# Side-chain requirements of a minibinder against an algal thioredoxin-domain protein

A binder to this site has to make an interface from a few bulky groups and a stretch of loop that offers little side chain to grip. The target is a thioredoxin domain-containing protein from the Chlorella clade. Its site combines Trp64, Cys65 and Pro67 with the aliphatic Ile93, Val102 and Ile103 and a loop of small residues from Ser106 to Val110. The problem is to cover this largely nonpolar surface without crowding it or burying unpaired polar groups. All structures and binding effects described here are computed, and none has been measured.

Target sequence: MLAACSRALVRQQRVAPALWQTARHYAAGGSKVVELQSDAEYQQALKDLTTSKGAAVIDFTAKWCGPCKMIAPIYEELAAELGDKVKFYKIDIDNEAVQQAVIENSVAAVPTFIGYQGPDRVTAFSGADKAMLKRMALELSGSLAKSK

Starting binder sequence: DYYLLEEIIEIFERVLRMDFSEEELEELISIMRNLIEELEREIERLERSDDDDAEEELFYARQAKFAAKQILYQAEIRLEKKRQ

Predicted structure:
Amino acid sequence: MLAACSRALVRQQRVAPALWQTARHYAAGGSKVVELQSDAEYQQALKDLTTSKGAAVIDFTAKWCGPCKMIAPIYEELAAELGDKVKFYKIDIDNEAVQQAVIENSVAAVPTFIGYQGPDRVTAFSGADKAMLKRMALELSGSLAKSK
Amino acid sequence: DYYLLEEIIEIFERVLRMDFSEEELEELISIMRNLIEELEREIERLERSDDDDAEEELFYARQAKFAAKQILYQAEIRLEKKRQ
């Protein structure tokens, strides 16, 4: 048995399963979804989009929202796939520090997804519609707009 | 509870689109405050419940409370502007 093979097996076997999952997650680049923790962070995110002329999605979500939890894996997958072209944010609507963002975007239900191109809100929908979420992200990335 | 949520969302959309008198805004604020209090009590009751469907009812009650709070905020802003 080669020494390199033995070292790899021993390292994997000595690392606790939860710690191994954490290390693998960091090695894969981690989650590309950024939670905005304050209205200042939200305003900075919009300023960054204006400067870069980039695109973004904001997921307005809540911890008590079952449909939000069901669609979250799709949102994470899109962020991993398209994160170099589209910024993926989330806001907890119960976070009192981010209420200006909730009010300014006229959010009254969760989940709500709002798409931005630079400073402009260009698309929005409410509900855990996986197909609409995928379409929104692809259109913002430029991947779907040419196939229209 | 689902039907209640649907009605509250419709009211919110009307508040975004339509002009309301000062008297209408005052009435809407009062109604929304009372509704929020009632929903808070209902949420507390459901949180203590062992019923199998309490989780679904909690979801709709919490959605309704969130929507009612957004209506309340919009109505308060508009009322303040009308009184200036």

The binder has 84 residues in three helices. From helix 1, Ile9, Phe12 and Leu16 meet the target's Ser106 and Ala108. From helix 3, Phe59, Arg62 and Gln63 gather around target Trp64, while Phe66, Gln70 and Tyr73 cover the loop and its aliphatic neighbors. Each variant is compared with the template, meaning the best design up to that point. Replacements always refer to binder residues.

## 1. Leu5Phe/Glu38Asp

Computed against the starting design, Leu5Phe/Glu38Asp is positive for binding. Leu5 in helix 1 has no stable contact with the target, whereas Phe5 rests against target Ala109. Position 38 in helix 2 stays off the interface with either acid. The ring probably helps by covering more of the loop, although neither replacement is tested alone. Both enter the template.

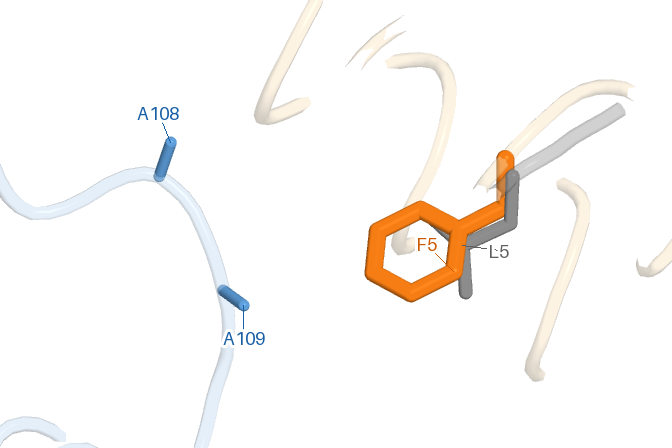
Leu5Phe near target Ala108 and Ala109, with the old side chain in gray, the new one in orange and target residues in blue. Each close-up shows one of several predicted models, with close polar atoms joined by dashes; the text counts only contacts that most of the models share.

## 2. Ile9Leu/Arg62His

As a result of Ile9Leu/Arg62His, predicted affinity rises. Leu9 retains the contact with target Ala108, and His62 takes over from arginine against target Trp64. The partners are unchanged, so they do not explain the gain. Leucine generally suits a helix better than isoleucine, and a compact imidazole may fit well against an indole, but either could be responsible. Both replacements are carried forward.

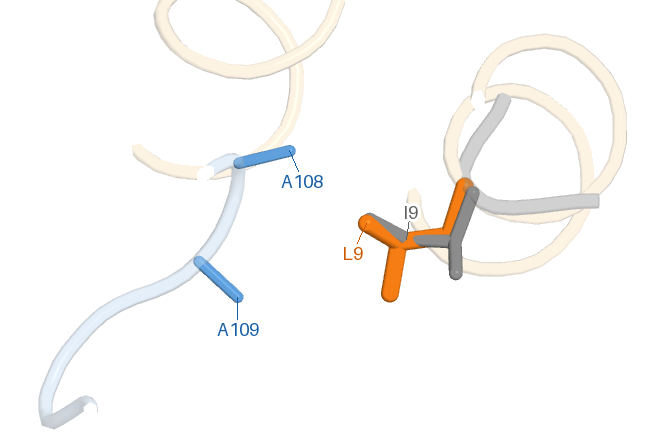
Ile9Leu beside target Ala108 and Ala109.

## 3. Phe12Val/Tyr73Val

What Phe12Val/Tyr73Val does is sharply reduce predicted binding. Phe12 spans target Ser106 and Ala108, but the shorter Val12 reaches only Ala108. Val73 still meets target Ile103, and binder Phe66 gains contact with Trp64. Reduced coverage of the loop is a plausible cause, though two β-branched residues may also strain the helices. The template stands.

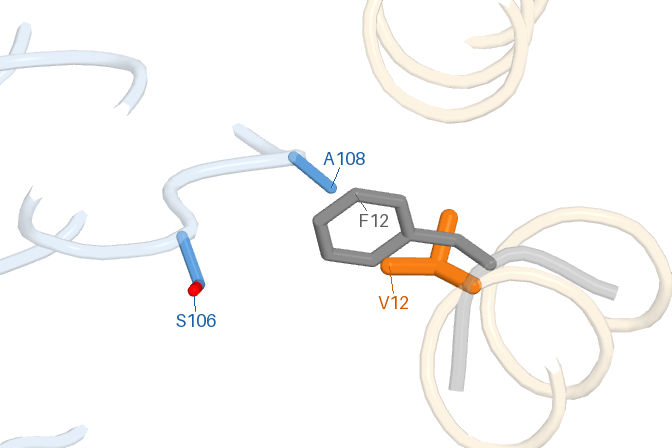
Phe12Val with target Ser106 and Ala108.

## 4. Phe12Glu/Phe59Leu

For the Phe12Glu/Phe59Leu variant, the interface is predicted to bind far worse. No reliable bound arrangement emerges, so new contacts cannot be assigned. In the template, Phe12 covers the loop and Phe59 lies against target Trp64, Cys65 and Pro67. A carboxylate beside Ala108 and a smaller group at position 59 could each be costly. Neither is adopted.

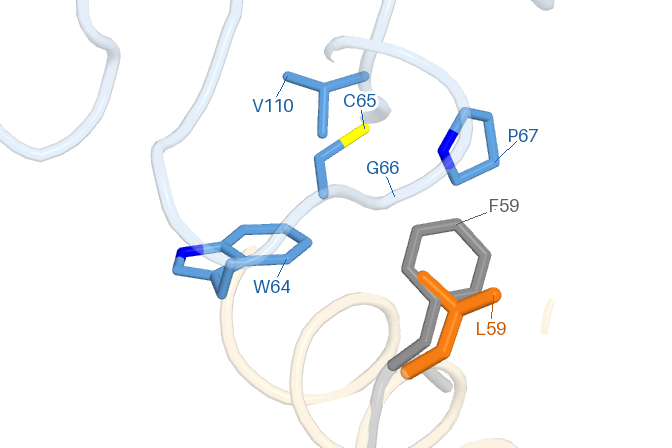
Phe59Leu near target Trp64, Cys65 and Pro67, with the variant superimposed on the template's pose.

## 5. Leu16Ile/Phe66Tyr

Relative to the template, Leu16Ile/Phe66Tyr is computed to be strongly negative for binding. Phe66 nestles among target Ile93, Val102, Val107, Ala108 and Ala109, and Tyr66 keeps only Ile93 and Ala108. Ile16 gives up a marginal contact with Ser106, while binder Gln63 picks up Ala109. The added hydroxyl probably fits this nonpolar hollow poorly and displaces the ring. The template is retained.

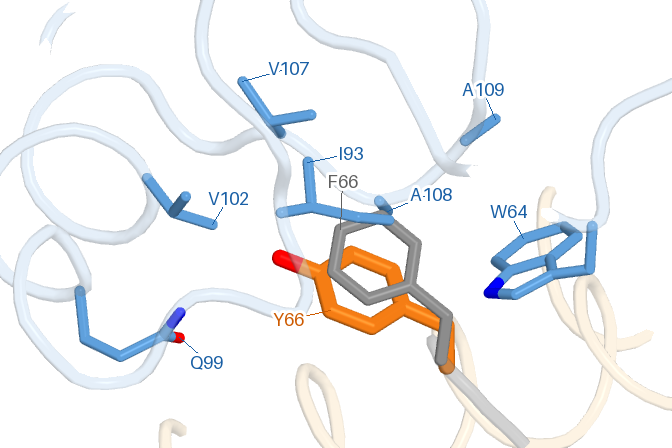
Phe66Tyr among target Ile93, Val102, Val107, Ala108 and Ala109.

## 6. Tyr73Ala/Arg78Lys

With Tyr73Ala/Arg78Lys, the binder is predicted to gain affinity. Ala73 still contacts target Ile103, and the adjacent binder residue Gln74 now forms a hydrogen bond to the Ile103 backbone. Position 78 is off the interface before and after. Removing the large ring may let helix 3 settle closer, though a contribution from Lys78 cannot be excluded. This variant becomes the template.

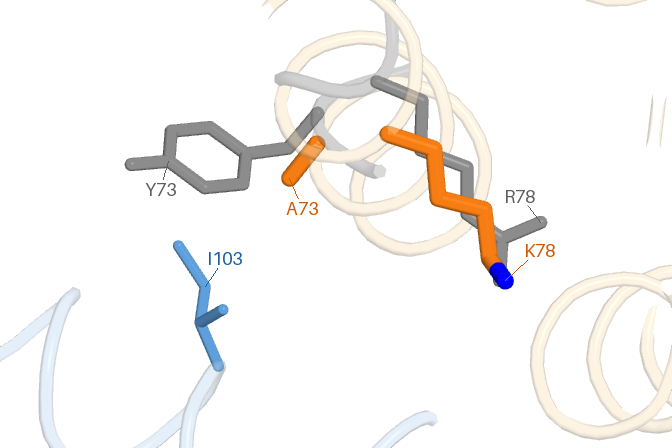
Tyr73Ala and Arg78Lys, shown with target Ile103.

## 7. Gln70Ser/Ala75Leu

The modelled effect of Gln70Ser/Ala75Leu is a large reduction in binding. Ser70 keeps the contact with target Ala108 and adds a hydrogen bond to the Val107 backbone, while binder Phe66 also reaches Trp64 and Val110. Position 75 remains away from the target. These contacts do not account for the loss. Serine may fill the space less well or weaken the helix, or Leu75 may disturb the binder's own packing. Both are discarded.

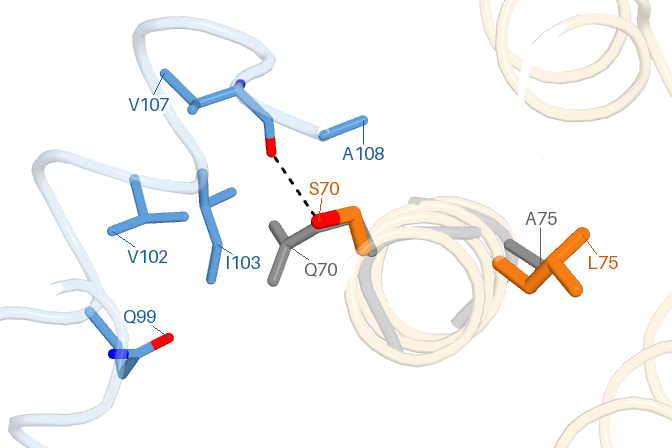
Gln70Ser and Ala75Leu, with target Val102, Ile103, Val107 and Ala108.

## 8. Ala67Trp/Gln70Tyr

The Ala67Trp/Gln70Tyr variant is expected to bind much more weakly, and its position on the target is uncertain. In the template, Ala67 just grazes target Ala108 and Gln70 lies against the same residue. Two large aromatic groups a helical turn apart probably leave too little room for the loop. The template is unchanged.

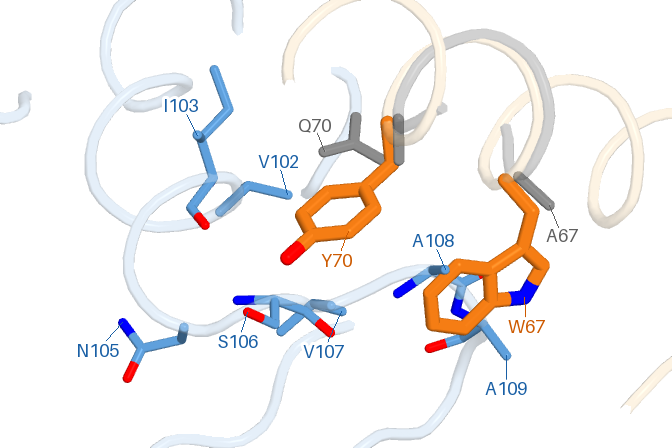
Gln70Tyr and Ala67Trp beside target Val107, Ala108 and Ala109, with the variant overlaid on the template's pose.

## 9. Arg33His/Glu55Asp

Compared with the template, Arg33His/Glu55Asp is essentially flat for computed binding. Neither position 33 in helix 2 nor position 55 in helix 3 engages the target, before or after, which is consistent with the result. Binder Phe66 gains contact with target Trp64 without evident benefit. The replacements are not kept.

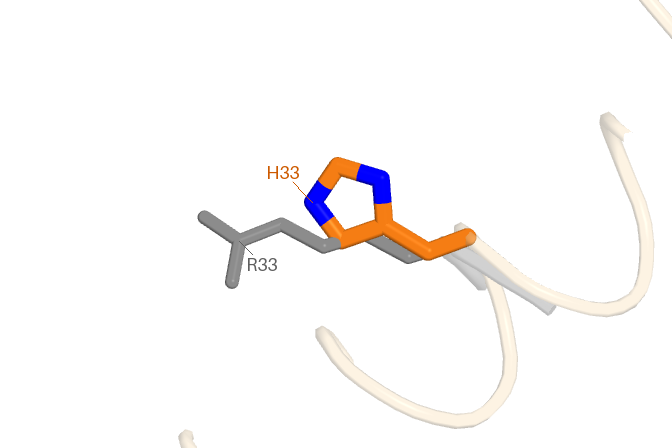
Arg33His, with no target residue close enough to be drawn.

## 10. Phe12Tyr/Phe59Ile

As a result of Phe12Tyr/Phe59Ile, much of the predicted affinity is lost. Tyr12 preserves the contacts with target Ser106 and Ala108 and adds a hydrogen bond to the Ser106 backbone. Ile59, however, only brushes Trp64 and Gly66, where phenylalanine covers Trp64, Cys65 and Pro67. Binder Phe5 also leaves Ala109. The contacts suggest position 59 as the main cause, since a branched aliphatic group lacks the ring's broad face. The template stays.

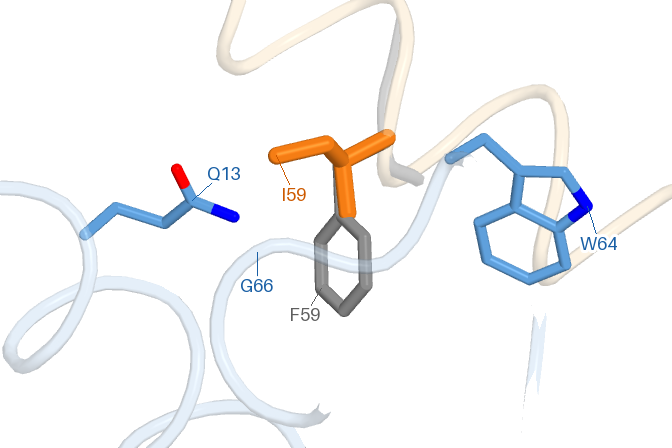
Phe59Ile near target Trp64 and Gly66, with the earlier binder superimposed on the new pose.

## 11. His62Asn/Phe66Tyr

What His62Asn/Phe66Tyr does in the model is greatly weaken binding. Asn62 remains against target Trp64. Tyr66 touches Trp64, Ile93 and Ala108 but again loses Val102, Val107 and Ala109. Farther along helix 3, Ile77 replaces Ala73 against target Ile103, suggesting that the helix shifts. A large loss with two different accompanying replacements implicates Tyr66, without isolating it. Neither replacement is carried forward.

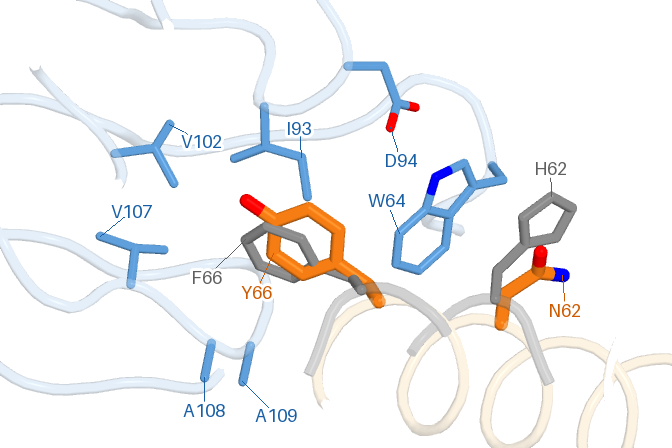
Phe66Tyr and His62Asn, with target Trp64, Ile93, Val102 and Ala108.

## 12. Tyr2Glu/Ser30Ala

For the Tyr2Glu/Ser30Ala variant, predicted binding is about the same. Position 2 at the start of helix 1 and position 30 in helix 2 make no lasting target contact in either form. Even the change from an aromatic to an acidic group appears to be tolerated away from the interface. The template is retained.

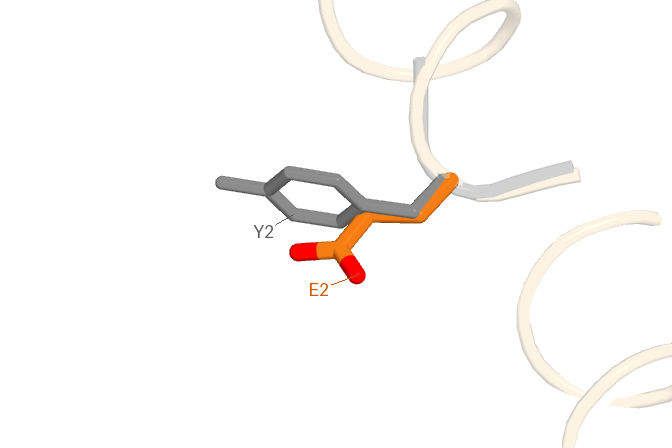
Tyr2Glu, which has no target residue near enough to show.

## 13. Ile8Leu/Phe12His

Set against the template, Ile8Leu/Phe12His is computed to be roughly neutral for binding. Position 8 stays clear of the target, and His12 spans target Ser106 and Ala108 as phenylalanine does. A flat ring of similar reach therefore seems sufficient here, even a more polar one. With no clear gain, the template keeps Ile8 and Phe12.

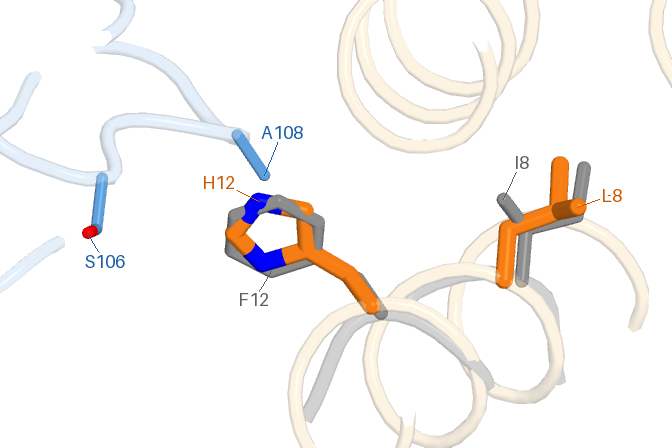
Phe12His and Ile8Leu, with target Ser106 and Ala108.

## 14. His62Glu/Gln63Tyr

With His62Glu/Gln63Tyr, predicted affinity falls steeply, and the complex cannot be modelled with confidence. In the template, both positions lie against target Trp64, and Gln63 also forms a hydrogen bond to the Val110 backbone. Tyrosine is probably too bulky to reproduce the amide's geometry, and glutamate sets a negative charge beside the indole. Their effects cannot be separated, and both are dropped.

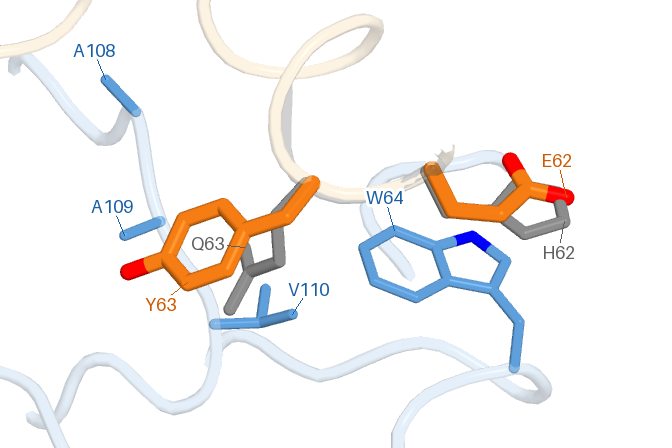
Gln63Tyr and His62Glu near target Trp64 and Val110, with the variant placed on the template's pose.

## 15. Phe5Tyr/Gln74Asn

The expected effect of Phe5Tyr/Gln74Asn is to reduce binding. Tyr5 keeps only a faint contact with target Ala109. Asn74, one methylene shorter than glutamine, loses the hydrogen bond to the Ile103 backbone and merely skims that residue. Both replacements loosen contacts acquired in earlier improvements, so either may contribute. The template stands.

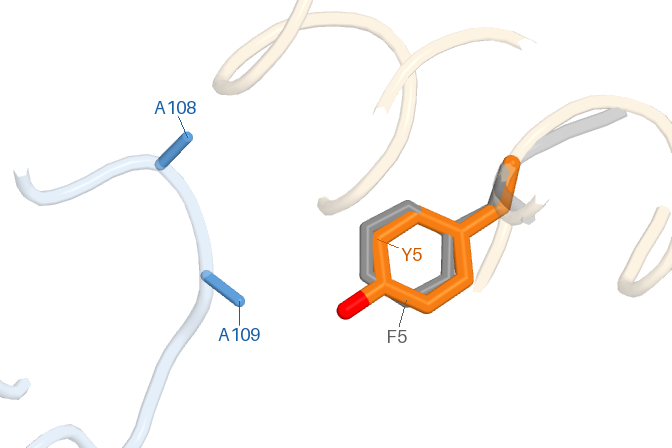
Phe5Tyr beside target Ala108 and Ala109.

## 16. Leu9Ala/Phe66Met

For the Leu9Ala/Phe66Met variant, the modelled interface binds far worse. Ala9 no longer reaches target Ala108. Met66 loses Val102 but keeps the ring's other partners and extends to Trp64 and Val110. Binder Gln70 gains contact with Ser106 and hydrogen bonds to the backbones of Val102 and Val107. These additions apparently fail to offset a gap at position 9, the loss of a rigid ring at 66, or both. The variant is set aside.

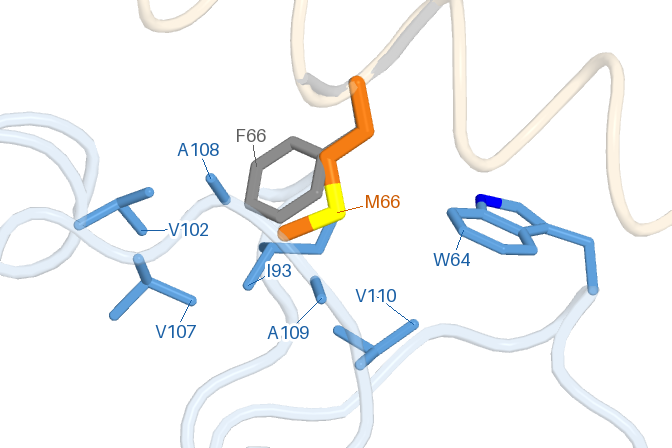
Phe66Met among target Trp64, Ile93, Val102, Val107 and Val110.

## 17. Leu9His/Phe66Met

Computed against the template, Leu9His/Phe66Met is strongly negative for binding. His9 contacts target Ala108 and forms a hydrogen bond to its backbone, but binder Phe5 loses Ala109. Met66 again reaches Val110 and misses Val102, and Gln70 makes the same new contacts as in the preceding variant. Because the loss persists with position 9 back in contact, methionine is the likelier shared cause, although histidine may carry its own cost. The template is unchanged.

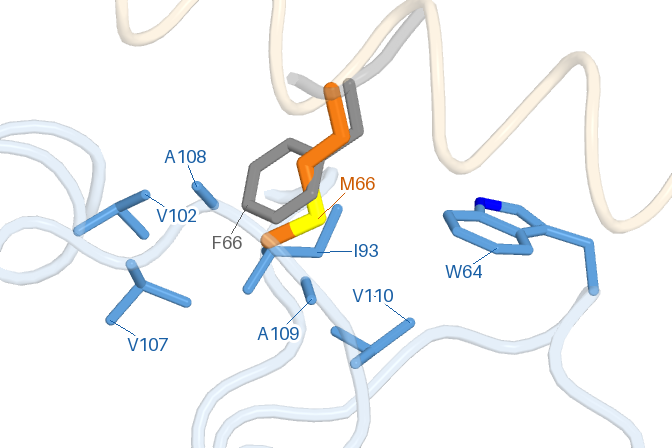
Phe66Met with target Ile93, Val102, Val107, Ala108 and Val110.

## The best design

The best design is variant 6, which carries Leu5Phe/Ile9Leu/Glu38Asp/Arg62His/Tyr73Ala/Arg78Lys. It is predicted to bind far better than the starting design, and its interface is modelled with confidence.

Final binder sequence: DYYLFEEILEIFERVLRMDFSEEELEELISIMRNLIEDLEREIERLERSDDDDAEEELFYAHQAKFAAKQILAQAEIKLEKKRQ

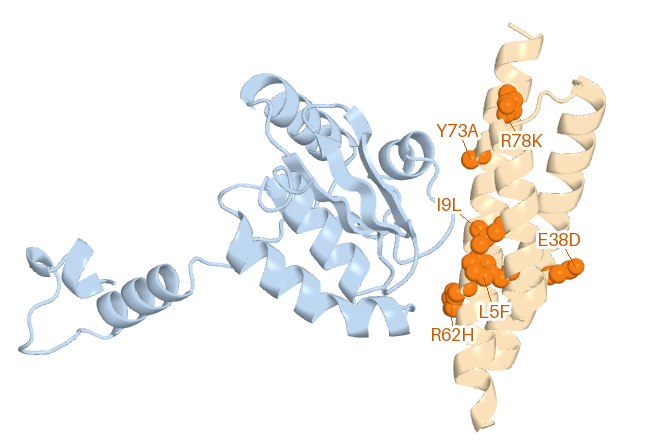
The whole final complex, with the target in pale blue, the binder in pale orange and side chains that differ from the start as orange spheres.

## What the target wants from a binder

The predictions favor an interface centered on two phenylalanines in binder helix 3. Phe66 fills the hollow formed by target Ile93, Val102 and Val107 to Ala109, and Phe59 covers Trp64, Cys65 and Pro67. Nearby, they favor histidine at 62 against Trp64, and glutamines at 63 and 74 that reach the backbones of Val110 and Ile103. Glutamine at 70 and a small alanine at 73 complete this face. On helix 1, the preferred arrangement is phenylalanine at 5 over target Ala109, leucine at 9 against Ala108, leucine at 16 near Ser106, and a flat ring at 12, either phenylalanine or histidine.

Because replacements come in pairs, individual assignments remain inferences. The predictions argue against tyrosine or methionine at 66, aliphatic groups at 59, valine or glutamate at 12, a shorter amide at 74, and bulky aromatics at 63, 67 and 70. Additional backbone hydrogen bonds do not rescue predicted binding when the nonpolar fit is disturbed, so preserving that fit takes priority.